Engineer: The target is a heme-binding protein from Desulfovibrio, possibly one domain of it: MPAAALLRAAATLLNEAQGDGLAPVCLAVCNRDGQLGLFLRMDAAPVRLIAIAQAKAYTAARLGVSTADFARRLVRDGLTTGDFCDSGLTAMRGGVPLLRDGQVLLGLGISGRSTDADEALALRLRDLLTEELARAEGPQGETLA

The starting design is a minibinder of 70 residues: EIHVGVLMPGLPYEADEVKSGTLEFVTDPDDPDKEYAEFKVTLTNGDKYILDVPLDPNEDEFTVYYEKVN

Predicted structure:
Amino acid sequence: MPAAALLRAAATLLNEAQGDGLAPVCLAVCNRDGQLGLFLRMDAAPVRLIAIAQAKAYTAARLGVSTADFARRLVRDGLTTGDFCDSGLTAMRGGVPLLRDGQVLLGLGISGRSTDADEALALRLRDLLTEELARAEGPQGETLA
Amino acid sequence: EIHVGVLMPGLPYEADEVKSGTLEFVTDPDDPDKEYAEFKVTLTNGDKYILDVPLDPNEDEFTVYYEKVN
Repeated sequence: MPAAALLRAAATLLNEAQGDGLAPVCLAVCNRDGQLGLFLRMDAAPVRLIAIAQAKAYTAARLGVSTADFARRLVRDGLTTGDFCDSGLTAMRGGVPLLRDGQVLLGLGISGRSTDADEALALRLRDLLTEELARAEGPQGETLA
Repeated sequence: EIHVGVLMPGLPYEADEVKSGTLEFVTDPDDPDKEYAEFKVTLTNGDKYILDVPLDPNEDEFTVYYEKVN
């Protein structure tokens, strides 16, 4: 994952979120192993949102599904997050994975608004990242120098 | 101008210690082909940092240069 692509996509998302006049957010990005790679907190976003964004990104990265889909699985199967033996998981909407060739590349997490709005921002971030990765790789999938 | 605080591995502070910050994309004055992301953060204790992250399309990892400026 090119660090430049990640920062440009995140900056674009947060510039949009800053300009819409709604609540400030936290943005977290994890690699496929659930390790935090980037965390951004808009000014005035409450401290409690930090762990939430990180847990959403972690869950999406480790499970390879959105936190919304994870929540549906829990209801369908009569389970709780504790049944997965991983205290880092959350079923709160706002976590989405970025997949490449059917494999998890990143988990993305947004906190600070309604859970539906957080998910919409996370999906927007995924789309922005996809665009930045295509630009960075060029037409033949090679990184430009 | 984007108003954000940043946390990346290896920084000398934690995410909950950031009071405010800005992010700006800047060009190296000595090399117009080099860009970096520049964060200016103020911590809740009043300490201030400038962070520079090179935007090299060939690098997959963050390299963060930082300096305390107060």

Where do they meet?

Analyst: All structures and binding effects here are computed, with no experimental measurement behind them. The binder's first strand pairs with the target's backbone from Phe39 to Asp43. Beside this pairing, binder Ile2, Leu23, Phe25, Leu55 and Phe62 cover a helical surface that includes target Ala3, Ala4, Leu7 and Ala11. Binder Glu35 forms a salt bridge with target Arg8.

Every change is made to the binder, and each trial is compared with its parent, the best design up to that point.

Engineer: The first trial combines V4I, in the first strand, with L55Y, in a loop. What happens?

Analyst: The pair is predicted to bind far more weakly, so the starting design remains the parent. Binder Val4 sits against target Leu14, Arg41 and Met42. Isoleucine keeps Leu14 but exchanges the others for Leu40 and a backbone hydrogen bond to Asp43. At binder position 55, tyrosine keeps target Ala4 and loses Leu7. Either larger side chain may fit poorly, and this trial cannot separate them.

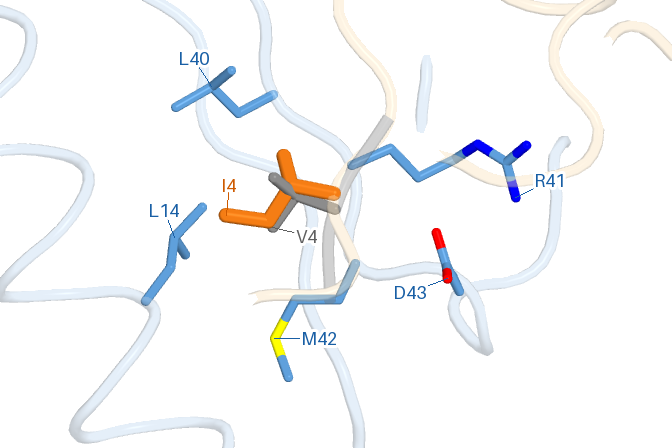
V4I is shown with the old side chain in gray, the new one in orange, and target Leu14, Leu40, Arg41, Met42 and Asp43 in blue. Each close-up shows one of several predicted models, with close polar atoms joined by dashes; only those that persist from model to model count as bonds in the text.

Engineer: What about G5S, in the first strand?

Analyst: The modelled interaction gets much stronger, and G5S is carried forward. Serine keeps glycine's backbone hydrogen bond with target Arg41. Binder Ile2 gains target Leu14 and binder Leu7 gains target Arg41 and Ile50, while binder Ala15 loses its contacts. Serine is less flexible than glycine, so it may steady the strand in its pairing conformation.

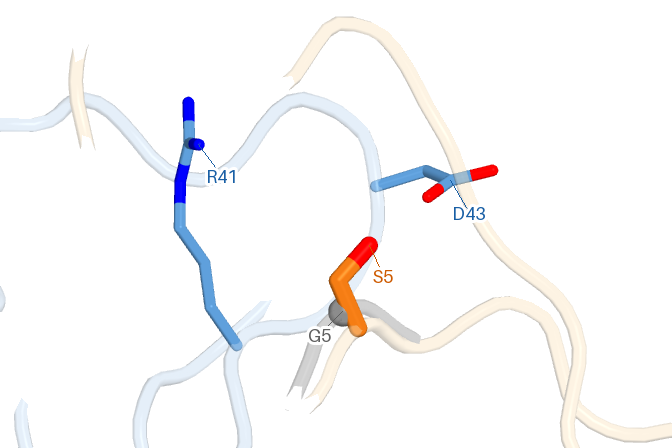
G5S is shown beside target Arg41 and Asp43.

Engineer: How does D52N, in the fourth strand, compare?

Analyst: Predicted binding is about the same, and the parent stays. Neither residue has a lasting contact with the target, which may be why removing the charge matters little, despite some shifts in packing elsewhere.

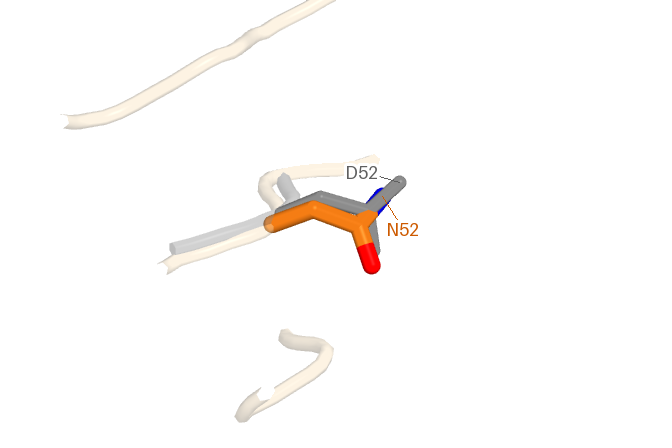
D52N is shown with no target residue near enough to draw.

Engineer: And F25W in the second strand, together with F62L in a loop?

Analyst: They perform on a par with the parent in silico and are not kept. Binder Phe25 rests against target Arg8 and Ala11, and tryptophan adds target Leu7. At binder position 62, leucine keeps target Ala3 and Leu38 but gives up Leu6 and Leu7. A gain may offset a loss, or both changes may be harmless.

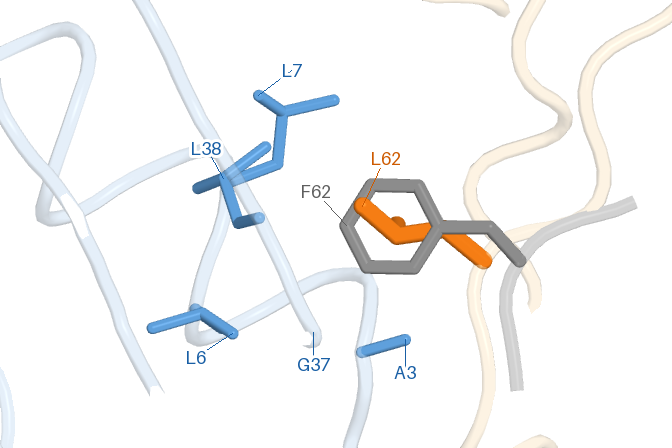
F62L is shown among target Ala3, Leu6, Leu7, Gly37 and Leu38.

Engineer: What does H3P do in the first strand?

Analyst: It underperforms in silico and is set aside. Proline still touches target Gln18 and pairs with the backbone of Asp43, but histidine's backbone hydrogen bond to Gln18 disappears, consistent with proline having no amide hydrogen. Binder Glu1 also loses its bond to Gln18, and binder Ile2 and Val4 leave target Leu14. This end of the strand seems to loosen, outweighing new contacts from binder Pro9 and Ala15.

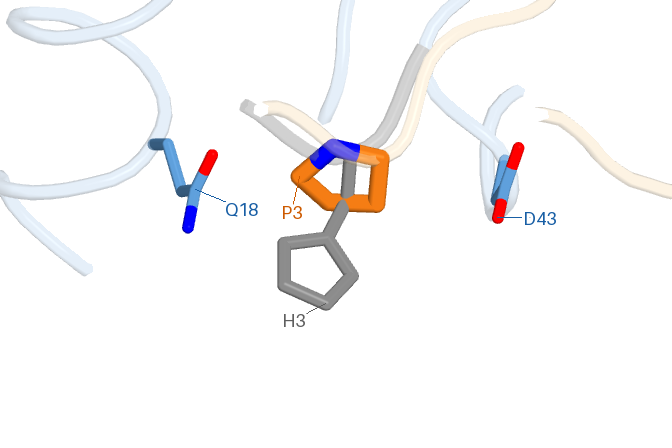
H3P is shown with target Gln18 and Asp43.

Engineer: Does E1M, at the amino terminus, matter?

Analyst: The modelled interaction is essentially unchanged, so Glu1 stays. Both residues hydrogen-bond to target Gln18 through their backbone, which presumably leaves the side chain free to vary.

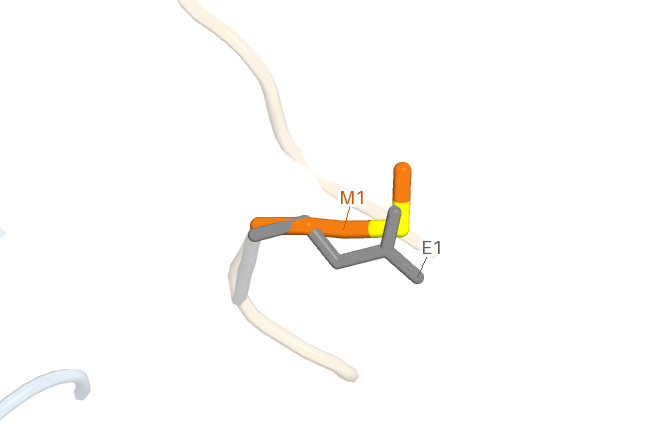
E1M is shown without target residues, as none is close enough.

Engineer: What comes of E35W, in the third strand?

Analyst: It is predicted to bind about as tightly as the parent and is not adopted. The salt bridge to target Arg8 goes, tryptophan finds no stable partner, and binder Phe39 loses target Leu7. The bridge apparently contributes little, as is common where water competes for the charges.

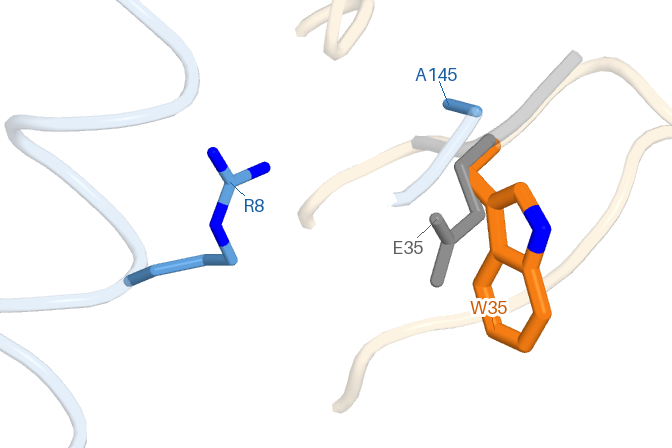
E35W is shown with target Arg8 and Ala145.

Engineer: How does the loop change P57F fare?

Analyst: The modelled interaction gets weaker, so Pro57 stays. Proline only grazes target Pro2 and Ala4, whereas phenylalanine reaches target Leu144. Binder Ser5 and Ala15 gain contacts too, but binder Ile2 loses target Leu14, and binder Leu7 loses target Arg41 and Ile50. Proline may hold the loop in a shape that helps seat the binder.

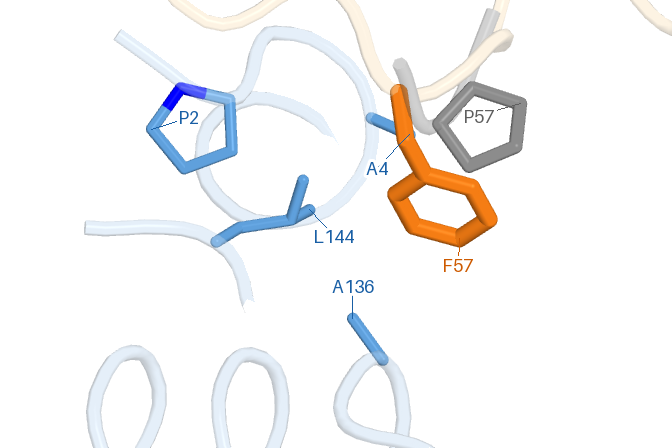
P57F is shown with target Pro2, Ala4, Ala136 and Leu144.

Engineer: Back in the third strand, what about E35D?

Analyst: It roughly matches the parent in silico and is not kept. The shorter aspartate only brushes target Arg8, while binder Phe25 gains target Leu7. As with tryptophan, the salt bridge looks dispensable.

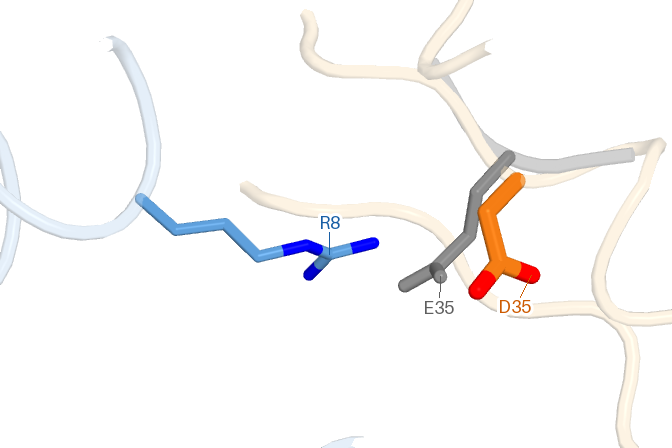
E35D is shown next to target Arg8.

Engineer: And F25R, in the second strand?

Analyst: That design is predicted to bind more weakly and is dropped. The phenyl ring lies against target Arg8 and Ala11, whereas arginine settles on nothing and may be repelled by Arg8. Binder Met8 loses target Leu36 and Phe39, and binder Glu35 loses its salt bridge. Since losing that bridge is tolerated elsewhere, the missing packing is the likelier cause.

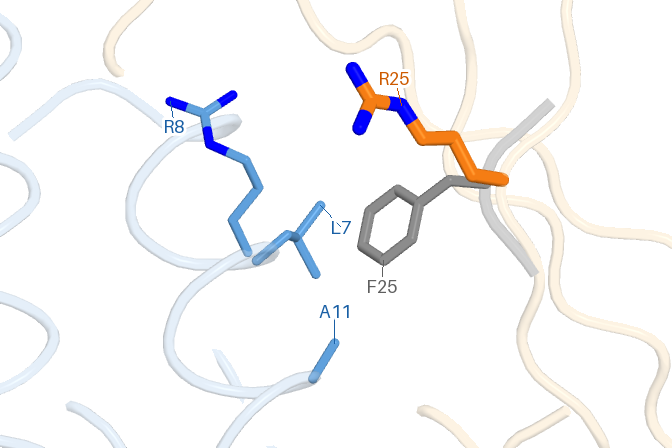
F25R is shown with target Leu7, Arg8 and Ala11.

Engineer: What happens with G21T, in the same strand?

Analyst: It underperforms by a wide margin in silico, so Gly21 stays. The backbone hydrogen bond to target Asp43 survives, but binder Ile2, His3 and Leu7 lose packing against target Leu14, Gln18 and Arg41, respectively. Binder Asp16 and Phe62 gain contacts without rescuing it. A branched side chain may crowd this spot or resist a backbone shape that glycine allows.

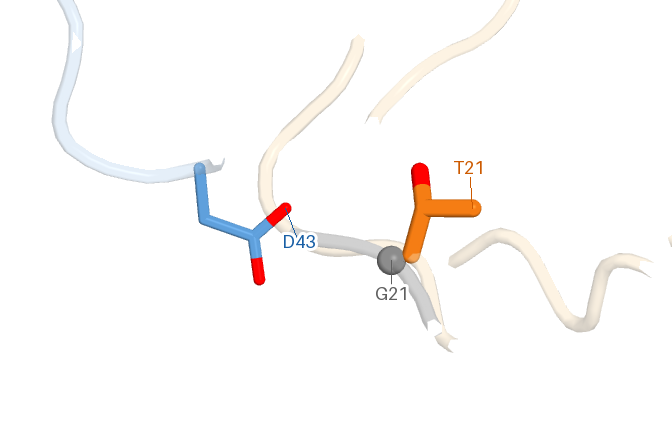
G21T is shown beside target Asp43.

Engineer: How about E59Q, in a loop?

Analyst: Predicted binding holds level, and the parent is retained. Glutamate and glutamine make the same backbone hydrogen bond with target Ala3, so the charge seems unimportant.

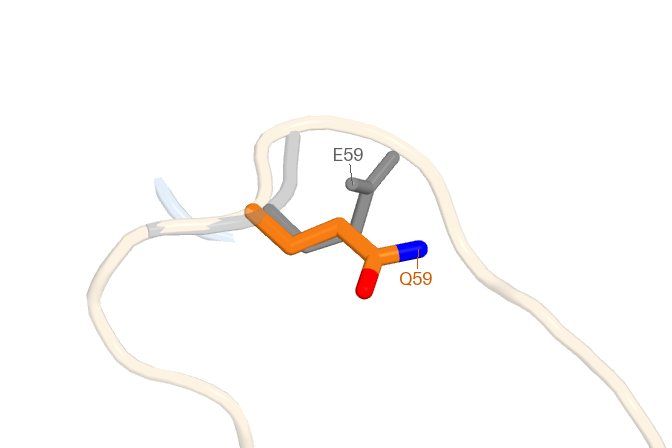
E59Q is shown with no target residue in drawing range.

Engineer: What does V4I do alone?

Analyst: The modelled interaction gets far weaker, and Val4 stays. Isoleucine retains target Leu14, Arg41 and Met42 and even adds Leu40. However, binder Ile2, Leu7 and Met8 lose target Leu14, Ile50 and Leu36, respectively. The extra carbon may overfill a snug space and displace the strand. V4I could therefore account for the first trial's result, though the parent differs and L55Y is untested alone.

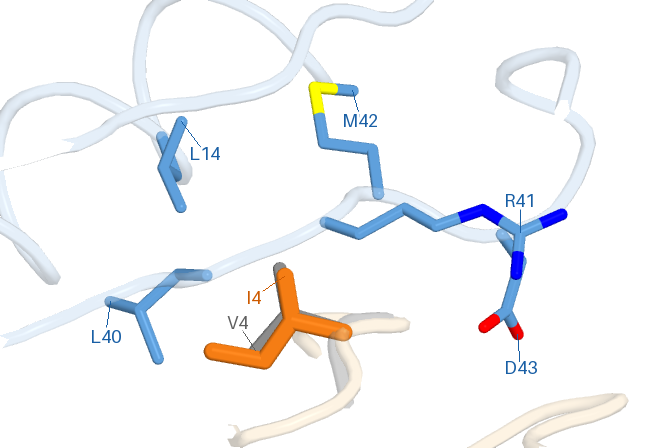
V4I is shown among target Leu14, Leu40, Arg41, Met42 and Asp43.

Engineer: And H3P with L7Y, both in the first strand?

Analyst: This pair outperforms the parent in silico, and both changes are carried forward with G5S. Proline again keeps its contacts with target Asp43 and loses the hydrogen bond to Gln18. Binder Tyr7 preserves the pairing and packing with target Phe39, while trading leucine's contacts with target Arg41 and Ile50 for Leu36. Binder Pro9 now meets target Leu36 and Gly37, and the hydroxyl of binder Ser5 bonds to the backbone of target Arg41.

H3P alone underperforms on the same parent, so the gain points to L7Y, at least alongside proline. The aromatic ring may suit the nonpolar surface of target Leu36 and Phe39.

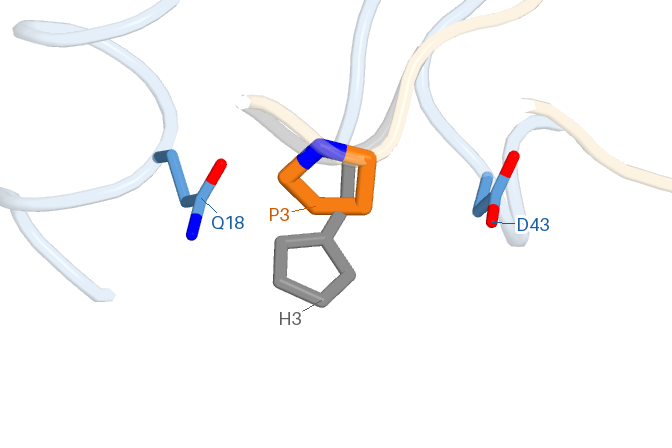
H3P is shown beside target Gln18 and Asp43.

Engineer: What about S5P, in that strand too?

Analyst: It is predicted to bind much more weakly, so Ser5 stays. Proline retains a backbone bond with target Arg41 and touches Arg41, Met42 and Asp43, but serine's side-chain hydrogen bond is gone. Binder Pro3 also stops packing against target Asp43, and binder Phe39 against target Leu7. A rigid ring with no amide hydrogen probably distorts the middle of the paired strand.

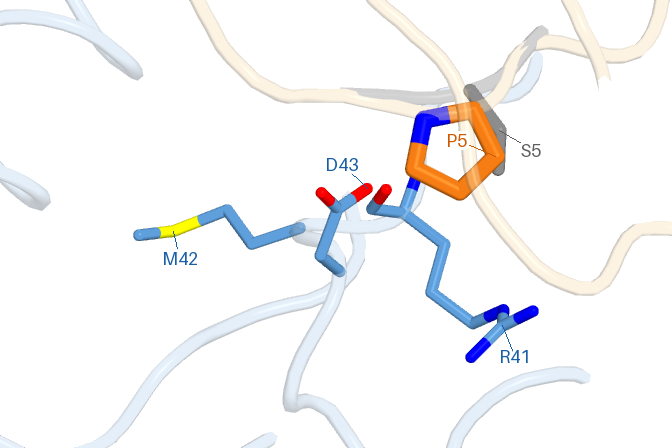
S5P is shown with target Arg41, Met42 and Asp43.

Engineer: How does A15P, in a loop, turn out?

Analyst: There is no appreciable difference in silico, and it is not kept. Proline lies against target Phe39 and Ile50 just as alanine does, suggesting that this loop accommodates the ring.

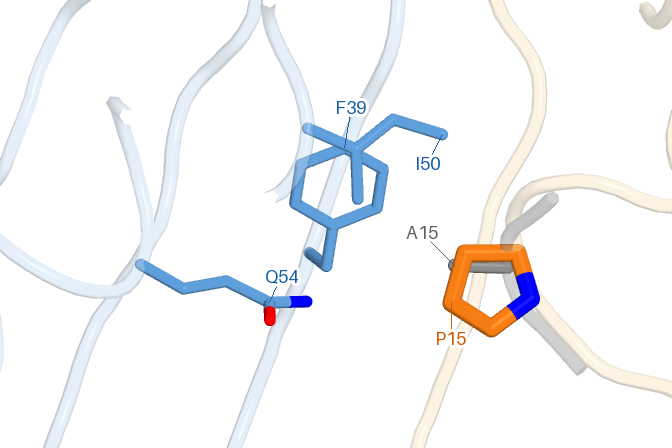
A15P is shown with target Phe39, Ile50 and Gln54.

Engineer: What follows from P3N in the first strand and E59L in a loop?

Analyst: The modelled interaction stays about as strong, leaving the parent in place. Asparagine keeps the contacts with target Asp43, and binder positions 1 and 3 regain their backbone bonds to target Gln18. Binder Leu59, like glutamate, only skims target Met1, Pro2 and Ala3. Proline thus appears optional at position 3, and the contacts do not explain why the restored bonds bring no gain.

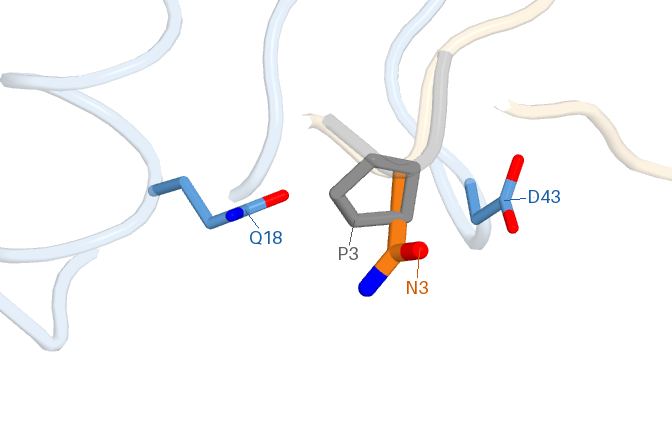
P3N is shown with target Gln18 and Asp43.

Engineer: And Y7H with F25R, in the first and second strands?

Analyst: Together they underperform in silico and are discarded. Histidine holds on to target Phe39 but loses tyrosine's contact with Leu36. Arginine again gives up target Arg8 and Ala11, and the salt bridge from binder Glu35 breaks. F25R is already unfavorable alone, so histidine's share is uncertain.

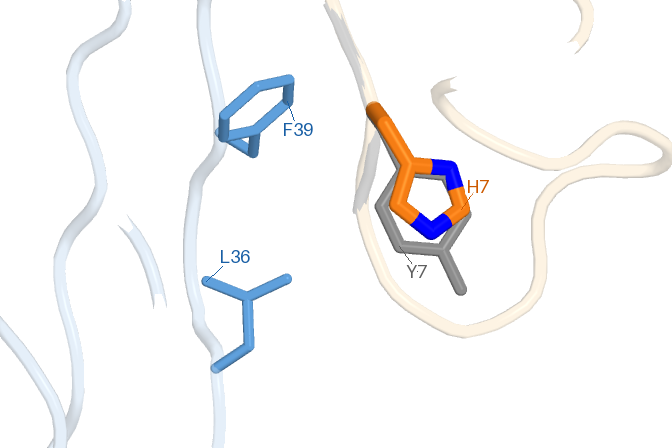
Y7H is shown beside target Leu36 and Phe39.

Engineer: What about Y7V with the loop change F62L?

Analyst: Predicted binding is weaker, and neither is kept. Valine also retains target Phe39 and loses Leu36. Binder Leu62 keeps target Ala3, Leu7 and Leu38 but loses Met1 and Leu6, while binder Asp60 and Glu61 lose backbone pairing with target Met1. Both smaller side chains cover less of the target, and either could be responsible.

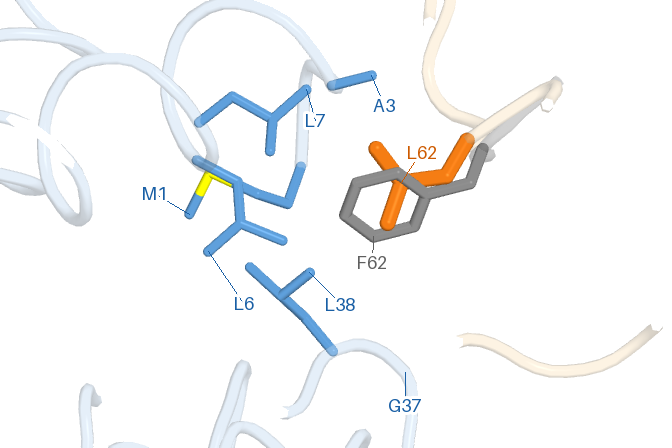
F62L is shown among target Met1, Ala3, Leu6, Leu7, Gly37 and Leu38.

Engineer: Which design is best overall?

Analyst: The one carrying G5S, H3P and L7Y. It is predicted to bind far more tightly than the starting design, and its interface is modelled with confidence. Its sequence is: EIPVSVYMPGLPYEADEVKSGTLEFVTDPDDPDKEYAEFKVTLTNGDKYILDVPLDPNEDEFTVYYEKVN

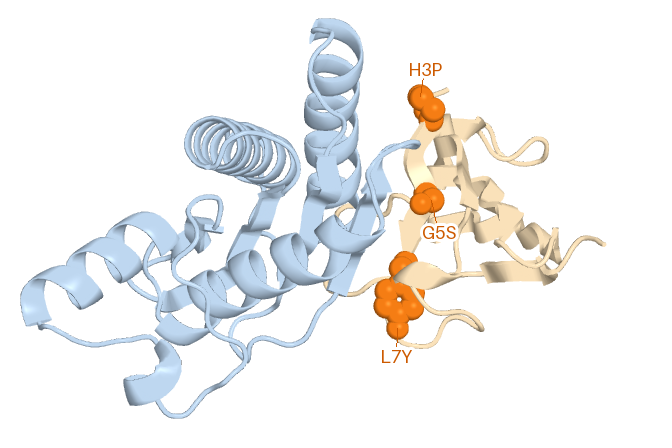
The whole complex is shown with the target in pale blue, the binder in pale orange, and the side chains changed by H3P, G5S and L7Y as orange spheres.

Engineer: So what does this target want from a binder?

Analyst: The predictions favor a well-seated strand along target Phe39 to Asp43. On the binder, that means valine at position 4, a small polar serine at 5, and tyrosine at 7 reaching target Leu36 and Phe39, with glycine at 21 beside target Asp43.

They also favor nonpolar cover for the target's helical surface. An aromatic ring suits binder position 25, against target Arg8 and Ala11. Phenylalanine at 62 spans the helix and target Leu38, though its contribution is never isolated. Binder positions 1, 15, 35, 52 and 59 tolerate the substitutions tried, and the salt bridge to target Arg8 appears optional.

The predictions argue against isoleucine at 4, proline at 5, threonine at 21, arginine at 25 and phenylalanine at 57, and against proline at 3 while leucine occupies 7. Added contacts at one position do not reliably strengthen the modelled interaction, especially when the first strand loses packing elsewhere.